# Fitting a nanobody to a cold-shock domain

The target is a CSD (cold-shock domain) containing protein, and the binder is a nanobody of 125 residues. In the starting design, the nanobody has no clearly defined position on the target. Every structure and outcome here comes from computation, and none has been checked by experiment.

Target sequence: MPTGTVKWFNTTKGYGFIAPEGGGSDVFVHISAVERSGLTGLADDQKVSFELAEGRDGRQMASDLKLL

Starting nanobody: QVQLVESGGGLVQTGGSLRLSCAASGRTIRDYTMGWFRQAPGKEREFVSSILVAYDVTFYANSVKGRFTISRDNAKNTVYLQMNSLKAEDTAVYYCAAGDYGLRDTENEKDVLYWGQGTQVTVSS

Co-folded model of the target and the binder:
Amino acid sequence: MPTGTVKWFNTTKGYGFIAPEGGGSDVFVHISAVERSGLTGLADDQKVSFELAEGRDGRQMASDLKLL
Amino acid sequence: QVQLVESGGGLVQTGGSLRLSCAASGRTIRDYTMGWFRQAPGKEREFVSSILVAYDVTFYANSVKGRFTISRDNAKNTVYLQMNSLKAEDTAVYYCAAGDYGLRDTENEKDVLYWGQGTQVTVSS
């Protein structure tokens, strides 16, 4: 189960990035995925678990977020 | 190194439409937040619109929401700004911009990596 730390999330723009545990590229997260997870936003440095979903152009995006 | 070339500016009457193009070369626009800024005479350059190309996520300044639409054509490595219902207040030099999509604030011109030369849009009554 992927986990990581919220690098930043901009609620006005509706997106942010998660730094995955163990390194690797930051994972994009859209506010729609945050809202579908029952959350209103994400705070900087919040630890989360998430699933990876494939977005447009084959880039991965976070889904099914849970606060840890 | 990325080069940005704007086109499509010109003179138009209020209520009219223009479509600006920004052709990029050097690297794919998929790796950037692409956008438009504008600068009216005697004013600071201001954010107009941007798109996180790889994710197809768009943003608009409040003054242009509902009137302007940003889009892209990845095959042509080009970003567009469709400007409808133009007002005199839209008169400005419009600059294409490319910035790092990983940055928190894509509206800040200090975070822009590459600028175009600008294209003039003049809206007359």

Residues are numbered sequentially along each chain, not by an antibody scheme. Substitutions are always in the binder, and each mutant is built on the current lead and compared with it.

## Across the CDR loops

Q: Is R30→S/R104→P a predicted upgrade over the starting design for binding?

A: No, it's a downgrade. The mutant removes arginines from CDR1 and CDR3, and proline also restricts the backbone. Neither design docks convincingly, so contacts cannot explain the difference. The starting design remains the current lead.

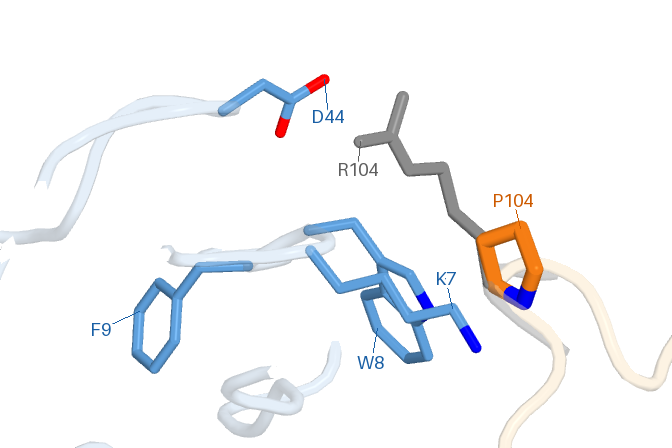
The R104→P site is shown with target K7, W8, F9 and D44; in the close-ups, the old side chain is gray, the new one orange and the target's residues blue. In every panel, a dashed line is a polar contact in that particular model; a bond that most other predictions lack is treated as absent in the text.

Q: Is F59→I likely to gain or lose affinity for the target?

A: It is likely to gain affinity, and it becomes the current lead. With this CDR2 substitution alone, a defined binding position appears, in which binder I59 rests against target K13. Lysine has a hydrocarbon stem beneath its charge, and a compact, branched side chain may fit there better than a ring.

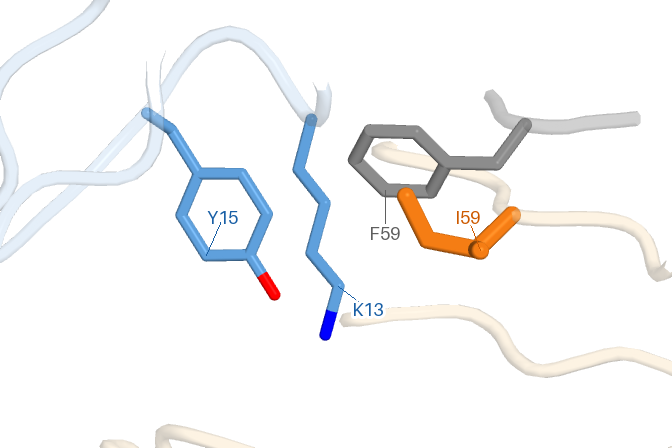
F59→I is shown with target K13 and Y15.

Q: Gain, loss or no change in predicted binding from R104→S/T106→D?

A: Loss, so both are dropped. In the lead's CDR3, R104 lies against target W8, forms a salt bridge with target D44 and hydrogen-bonds through the backbone to target K13. Binder T106 also hydrogen-bonds to that lysine. The mutant has no reliable placement. Serine lacks arginine's reach and charge, a plausible cause, though T106→D may contribute.

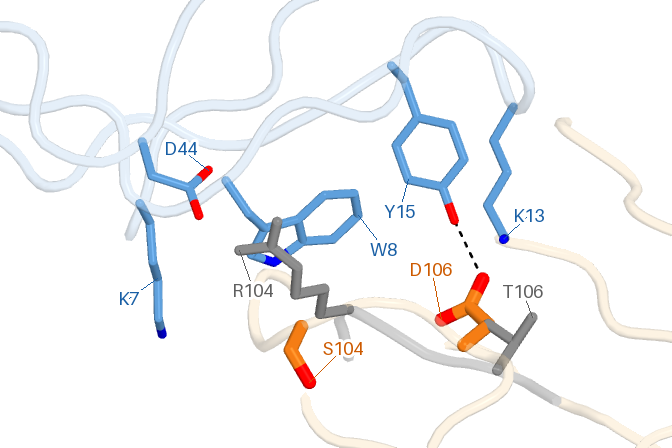
R104→S/T106→D is shown with target K7, W8, K13, Y15 and D44.

Q: Does D31→H/A54→W come out as a computed upgrade over the current lead?

A: No, it's a large downgrade, and the lead stands. Binder D31 in CDR1 only grazes target R59, while A54 in CDR2 sits against it. After the substitutions, the docking becomes uncertain. Tryptophan may crowd a space that suits alanine, and histidine removes a negative charge near the arginine.

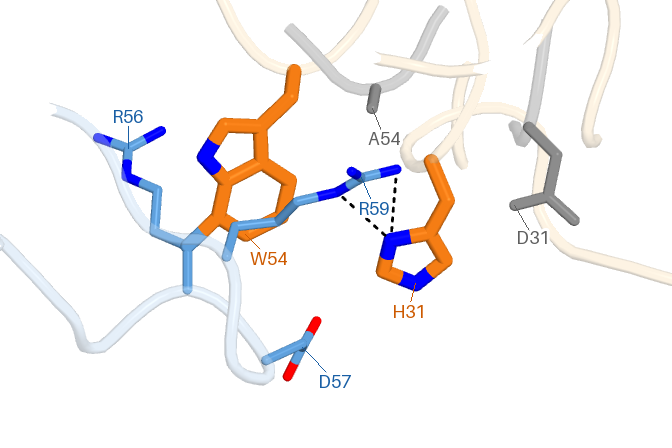
D31→H/A54→W is shown with target R56, D57 and R59.

Q: Should we expect V57→A/I59→F to gain or lose affinity?

A: Expect a large loss; neither is kept. Binder V57 in CDR2 packs against the rings of target Y15 and F28, and alanine offers them less nonpolar surface. I59→F restores the starting phenylalanine in place of the isoleucine touching target K13. As at the start, no dependable arrangement emerges, so the reversal alone might account for much of the loss.

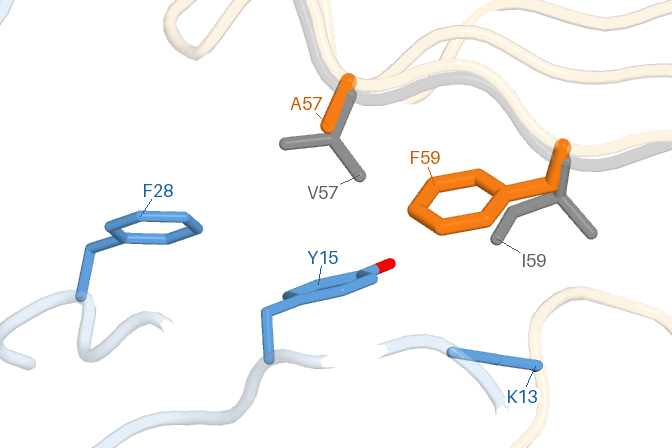
V57→A/I59→F, laid onto the earlier design's pose, is shown with target K13, Y15 and F28.

## CDR3 and the residues around target R59

Q: What is predicted for Y101→E/L103→T: gain, loss or no change?

A: Gain, and this mutant takes over as lead. In CDR3, Y101 lies against target F17, whereas E101 forms a salt bridge with target R59. Binder position 103 brushes target W8 and Y15 both before and after.

Nearby, binder R30 exchanges an unfavorable like-charge approach to target R59 for a backbone hydrogen bond, while binder Y55 loses its hydrogen bond to the backbone of target Q60. Better charge matching around the target arginine is a reasonable explanation, although neither substitution is tried alone.

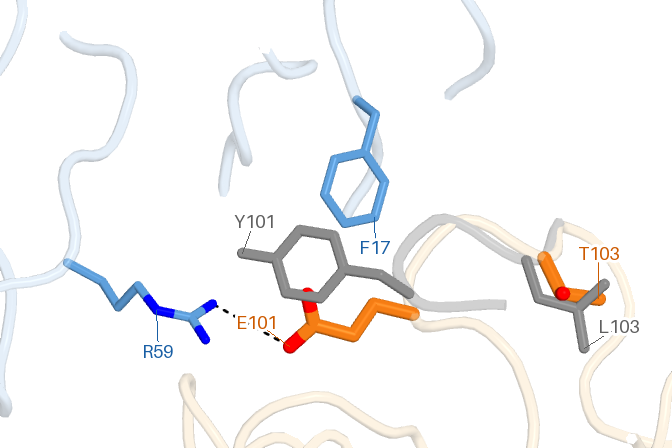
Y101→E/L103→T is shown with target F17 and R59.

Q: Is E101→S/R104→K an upgrade in modelled binding?

A: No, it's a steep downgrade and is set aside. The mutant no longer settles on the target. Serine cannot reproduce binder E101's salt bridge to target R59. Lysine keeps the charge at position 104 but lacks arginine's flat guanidinium group, which may suit lying on target W8 while pairing with target D44. Either substitution could be responsible.

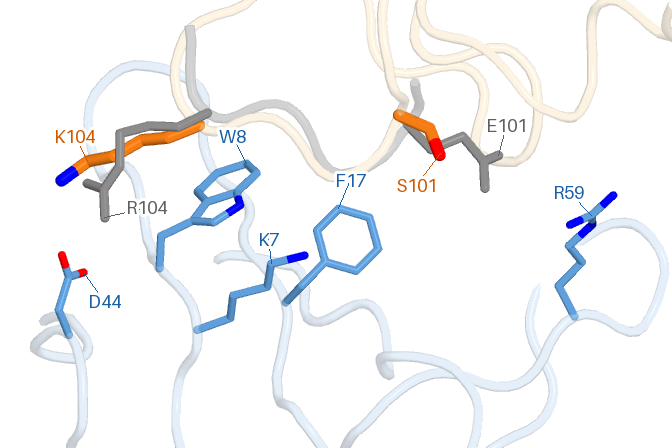
E101→S/R104→K is shown with target K7, W8, F17, D44 and R59.

Q: Is affinity likely to rise or fall with D31→N/Y55→E?

A: It is likely to fall, so the lead stays. Binder D31 now has a salt bridge to target R59, but neutral N31 makes no lasting contact. Binder Y55 in CDR2 packs against target F28, R59 and M61 and hydrogen-bonds to that arginine; glutamate retains only the F28 contact.

Binder R30 trades its backbone hydrogen bond to target R59 for packing there and a hydrogen bond to the backbone of target D57. That apparently does not compensate. An acid placed near an arginine need not pair with it.

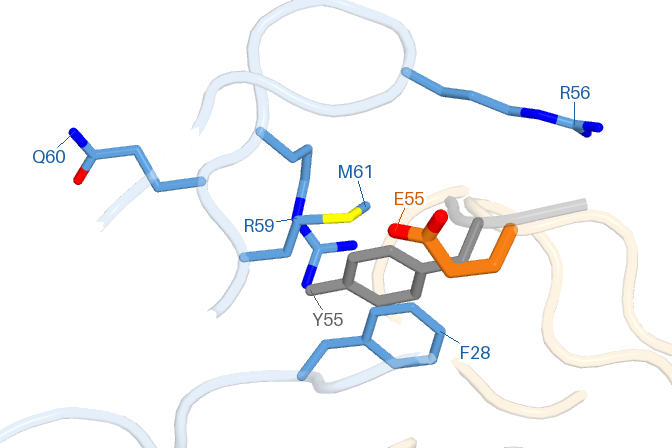
Y55→E is shown with target F28, R56, R59, Q60 and M61.

Q: Gain, loss or no change expected from G102→D/T103→A?

A: An expected gain, and both are carried forward. Binder D102 keeps glycine's backbone hydrogen bond to target W8, adds a salt bridge to target K7 and packs against target F17. It also approaches the like-charged target D26, a cost the design seems to tolerate.

The smaller A103 just reaches target W8 and no longer touches Y15, and binder R104 gains a hydrogen bond to the backbone of target K7. The aspartate offers the clearest explanation, but alanine's share is unknown.

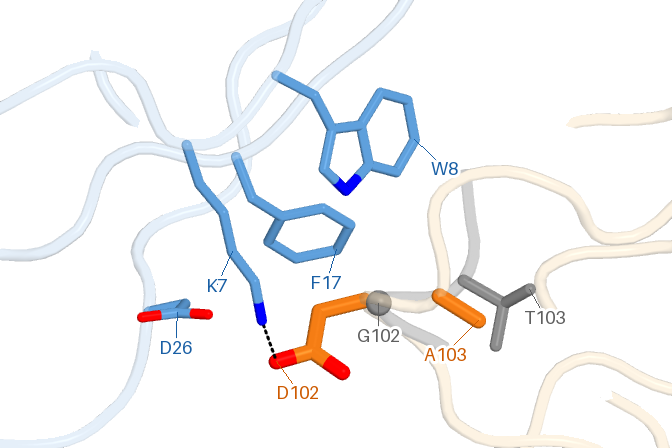
G102→D/T103→A is shown with target K7, W8, F17 and D26.

Q: Would D31→F/Y55→E be a predicted upgrade on the current lead?

A: No, it's a major downgrade, and it is discarded. Binder F31 gives up the salt bridge to target R59 and finds no stable partner. Binder E55 again keeps target F28 but loses R59 and M61, though it adds a backbone hydrogen bond to target R56. Meanwhile, binder D56 goes from a salt bridge with target R56 to simple packing.

Both Y55→E mutants lose ground, suggesting that this patch favors a broad ring, but both also remove binder D31.

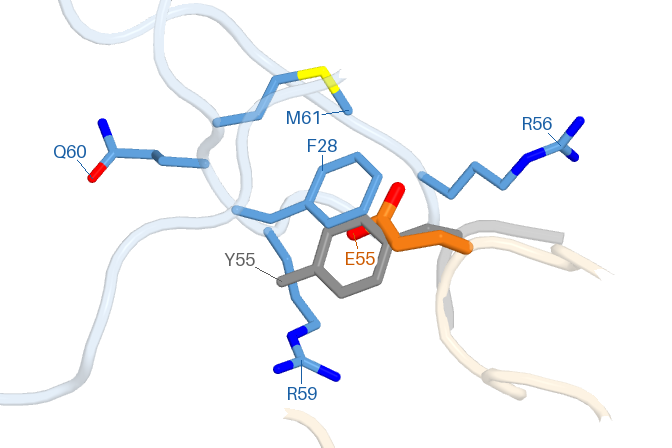
Y55→E is shown among target F28, R56, R59, Q60 and M61.

Q: Is G99→I/T106→I more likely to gain affinity or lose it?

A: It is likely to gain, and it becomes the lead. The contacts do not explain why. In CDR3, position 99 has no persistent target contact before or after, and position 106 only skims target K13 and Y15 either way. The isoleucines might stabilize the loop, but that is conjecture.

Binder D31's salt bridge to target R59 disappears, as does binder R104's hydrogen bond to the backbone of target K7. The D31 bridge thus looks dispensable, which casts more suspicion on Y55→E in the earlier mutants.

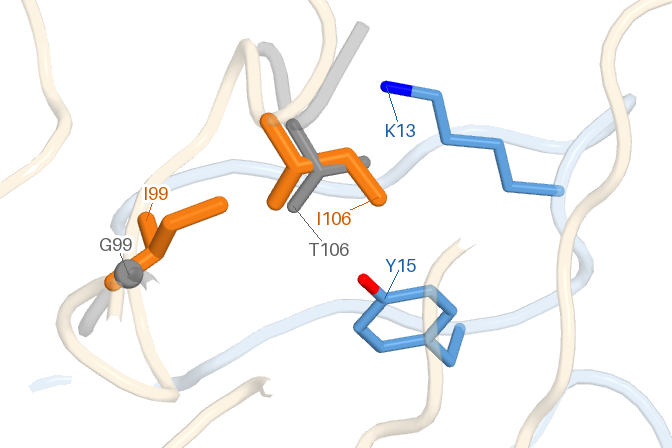
G99→I/T106→I is shown with target K13 and Y15.

## CDR2 and its neighbors

Q: Does the prediction give L52→I/A103→F a gain, a loss or no change?

A: A large loss, leaving the lead in place. Binder L52 in CDR2 packs against target Y15 and F28, while A103 makes only glancing contact with target W8. The mutant's position on the target is unresolved. Isoleucine branches closer to the backbone and may fit the rings differently, or phenylalanine may be too bulky at 103.

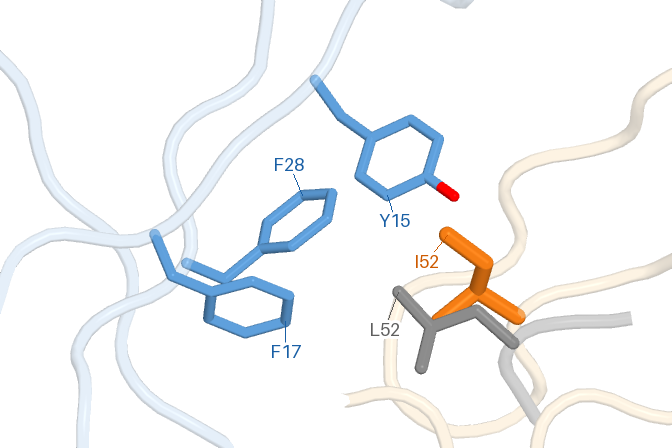
L52→I is shown with target Y15, F17 and F28.

Q: Is A54→K/Y55→R an upgrade for predicted binding?

A: No, it's a severe downgrade and is not kept. Binder A54 and Y55 both lie against target R59. The tyrosine also contacts target F28 and M61 and, in this lead, hydrogen-bonds to the backbone of Q60. The mutant lacks a credible docked position. Adding positive charges beside a target arginine probably causes repulsion, on top of losing the ring.

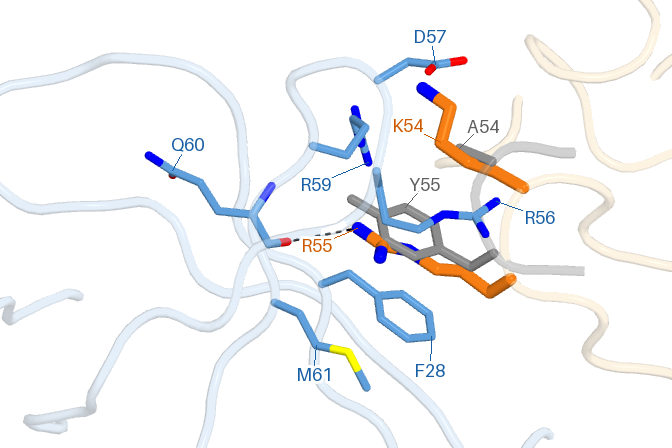
A54→K/Y55→R is shown with target F28, R56, D57, R59, Q60 and M61.

Q: Which way is affinity likely to move with I59→Q/R104→W?

A: It is likely to drop sharply, so the lead holds. Binder Q59 still touches target K13, but with a more polar side chain. Binder W104 packs against target W8 and N10, yet loses the salt bridge to target D44 and the backbone hydrogen bond to target K13. Covering the target tryptophan may not be enough without the charge, although I59→Q could share the cost.

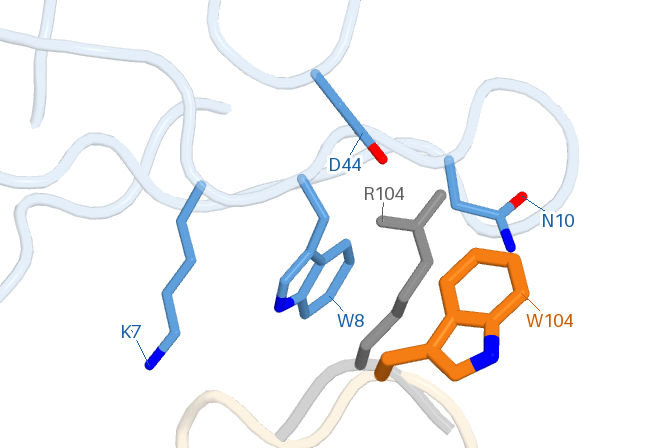
R104→W is shown with target K7, W8, N10 and D44.

Q: Gain, loss or no change in computed binding from R30→Y/L52→V?

A: Essentially no change, and the current lead is retained. Binder Y30 preserves the backbone hydrogen bond to target R59 and adds packing against it. The shorter V52 keeps target Y15 but loses F28. These effects may cancel, or both may be small. Since the pair is tolerated, branching near the backbone at 52 is not prohibitive in itself.

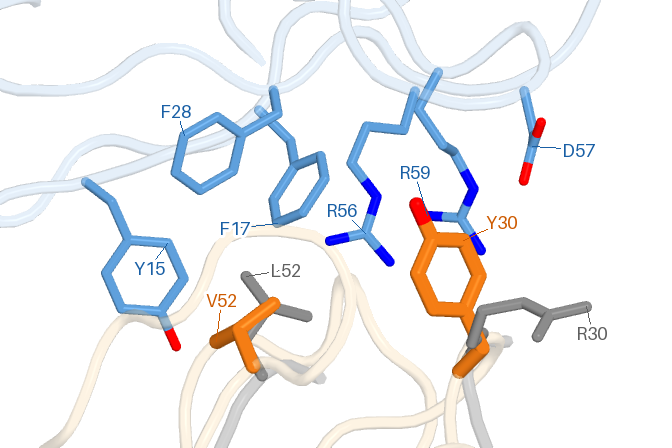
R30→Y/L52→V is shown with target Y15, F17, F28, R56, D57 and R59.

Q: Is A54→Q/I59→Q expected to be an upgrade over the current lead?

A: No, it's a large downgrade, and the lead is unchanged. Binder Q54 still packs against target R59, and binder Q59 against target K13, but binder R30 loses its backbone hydrogen bond to target R59. That seems a small difference for so large a loss. Longer, polar side chains may fit these sites poorly, consistent with the other mutants that enlarge A54 or put glutamine at 59.

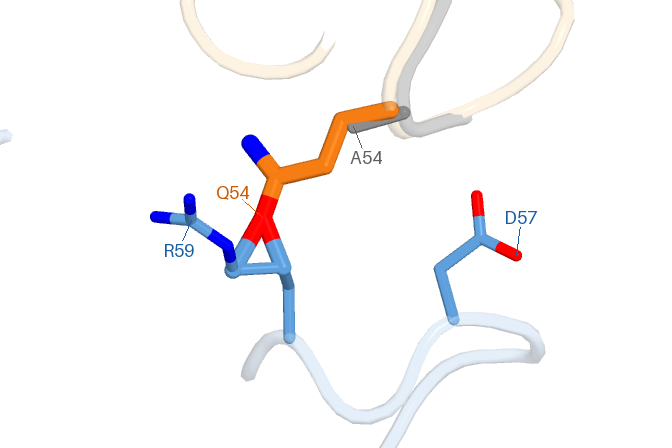
A54→Q is shown with target D57 and R59.

## The whole interface

The best design is the lead reached with G99→I/T106→I. Relative to the start, it carries F59→I/G99→I/Y101→E/G102→D/L103→A/T106→I. Its predicted binding is far better, though confidence in the modelled interface is only moderate.

Final nanobody: QVQLVESGGGLVQTGGSLRLSCAASGRTIRDYTMGWFRQAPGKEREFVSSILVAYDVTIYANSVKGRFTISRDNAKNTVYLQMNSLKAEDTAVYYCAAIDEDARDIENEKDVLYWGQGTQVTVSS

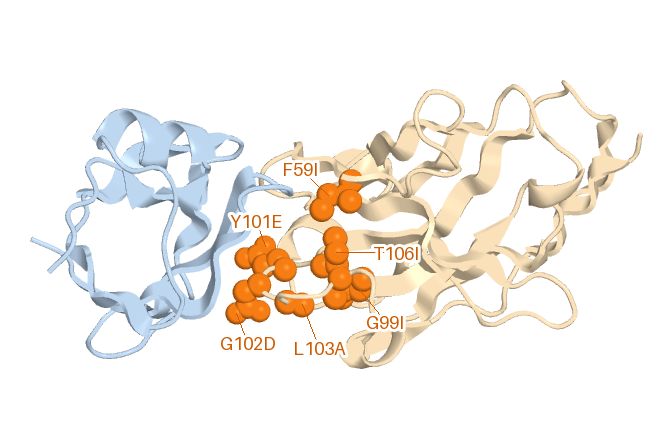
The final complex is shown with the target in pale blue, the binder in pale orange and the side chains that differ from the start as orange spheres.

The predictions favor nonpolar and aromatic CDR2 side chains over the target's exposed rings. Binder L52 and V57 cover target Y15 and F28, and binder Y55 spans target F28, R59 and M61. A small residue appears to suit position 54. Isoleucine at 59, against target K13, is the only substitution shown to help by itself.

Around that patch, they favor complementary charges. Binder D56, E101, D102 and E107 pair with target R56, R59, K7 and K13, respectively. Binder R104 both lies on target W8 and pairs with target D44. Some like-charge approaches remain, with binder R72 near target R56 and binder D102 near target D26. Position 30, which bonds through the backbone, looks more forgiving, and the isoleucines at 99 and 106 are favored together for reasons that remain unclear.

The predictions argue against enlarging binder A54, replacing Y55 or R104, putting phenylalanine or glutamine at 59, and adding positive charge beside target R59. Most of these cautions rest on paired substitutions, so the cost of each alone is uncertain.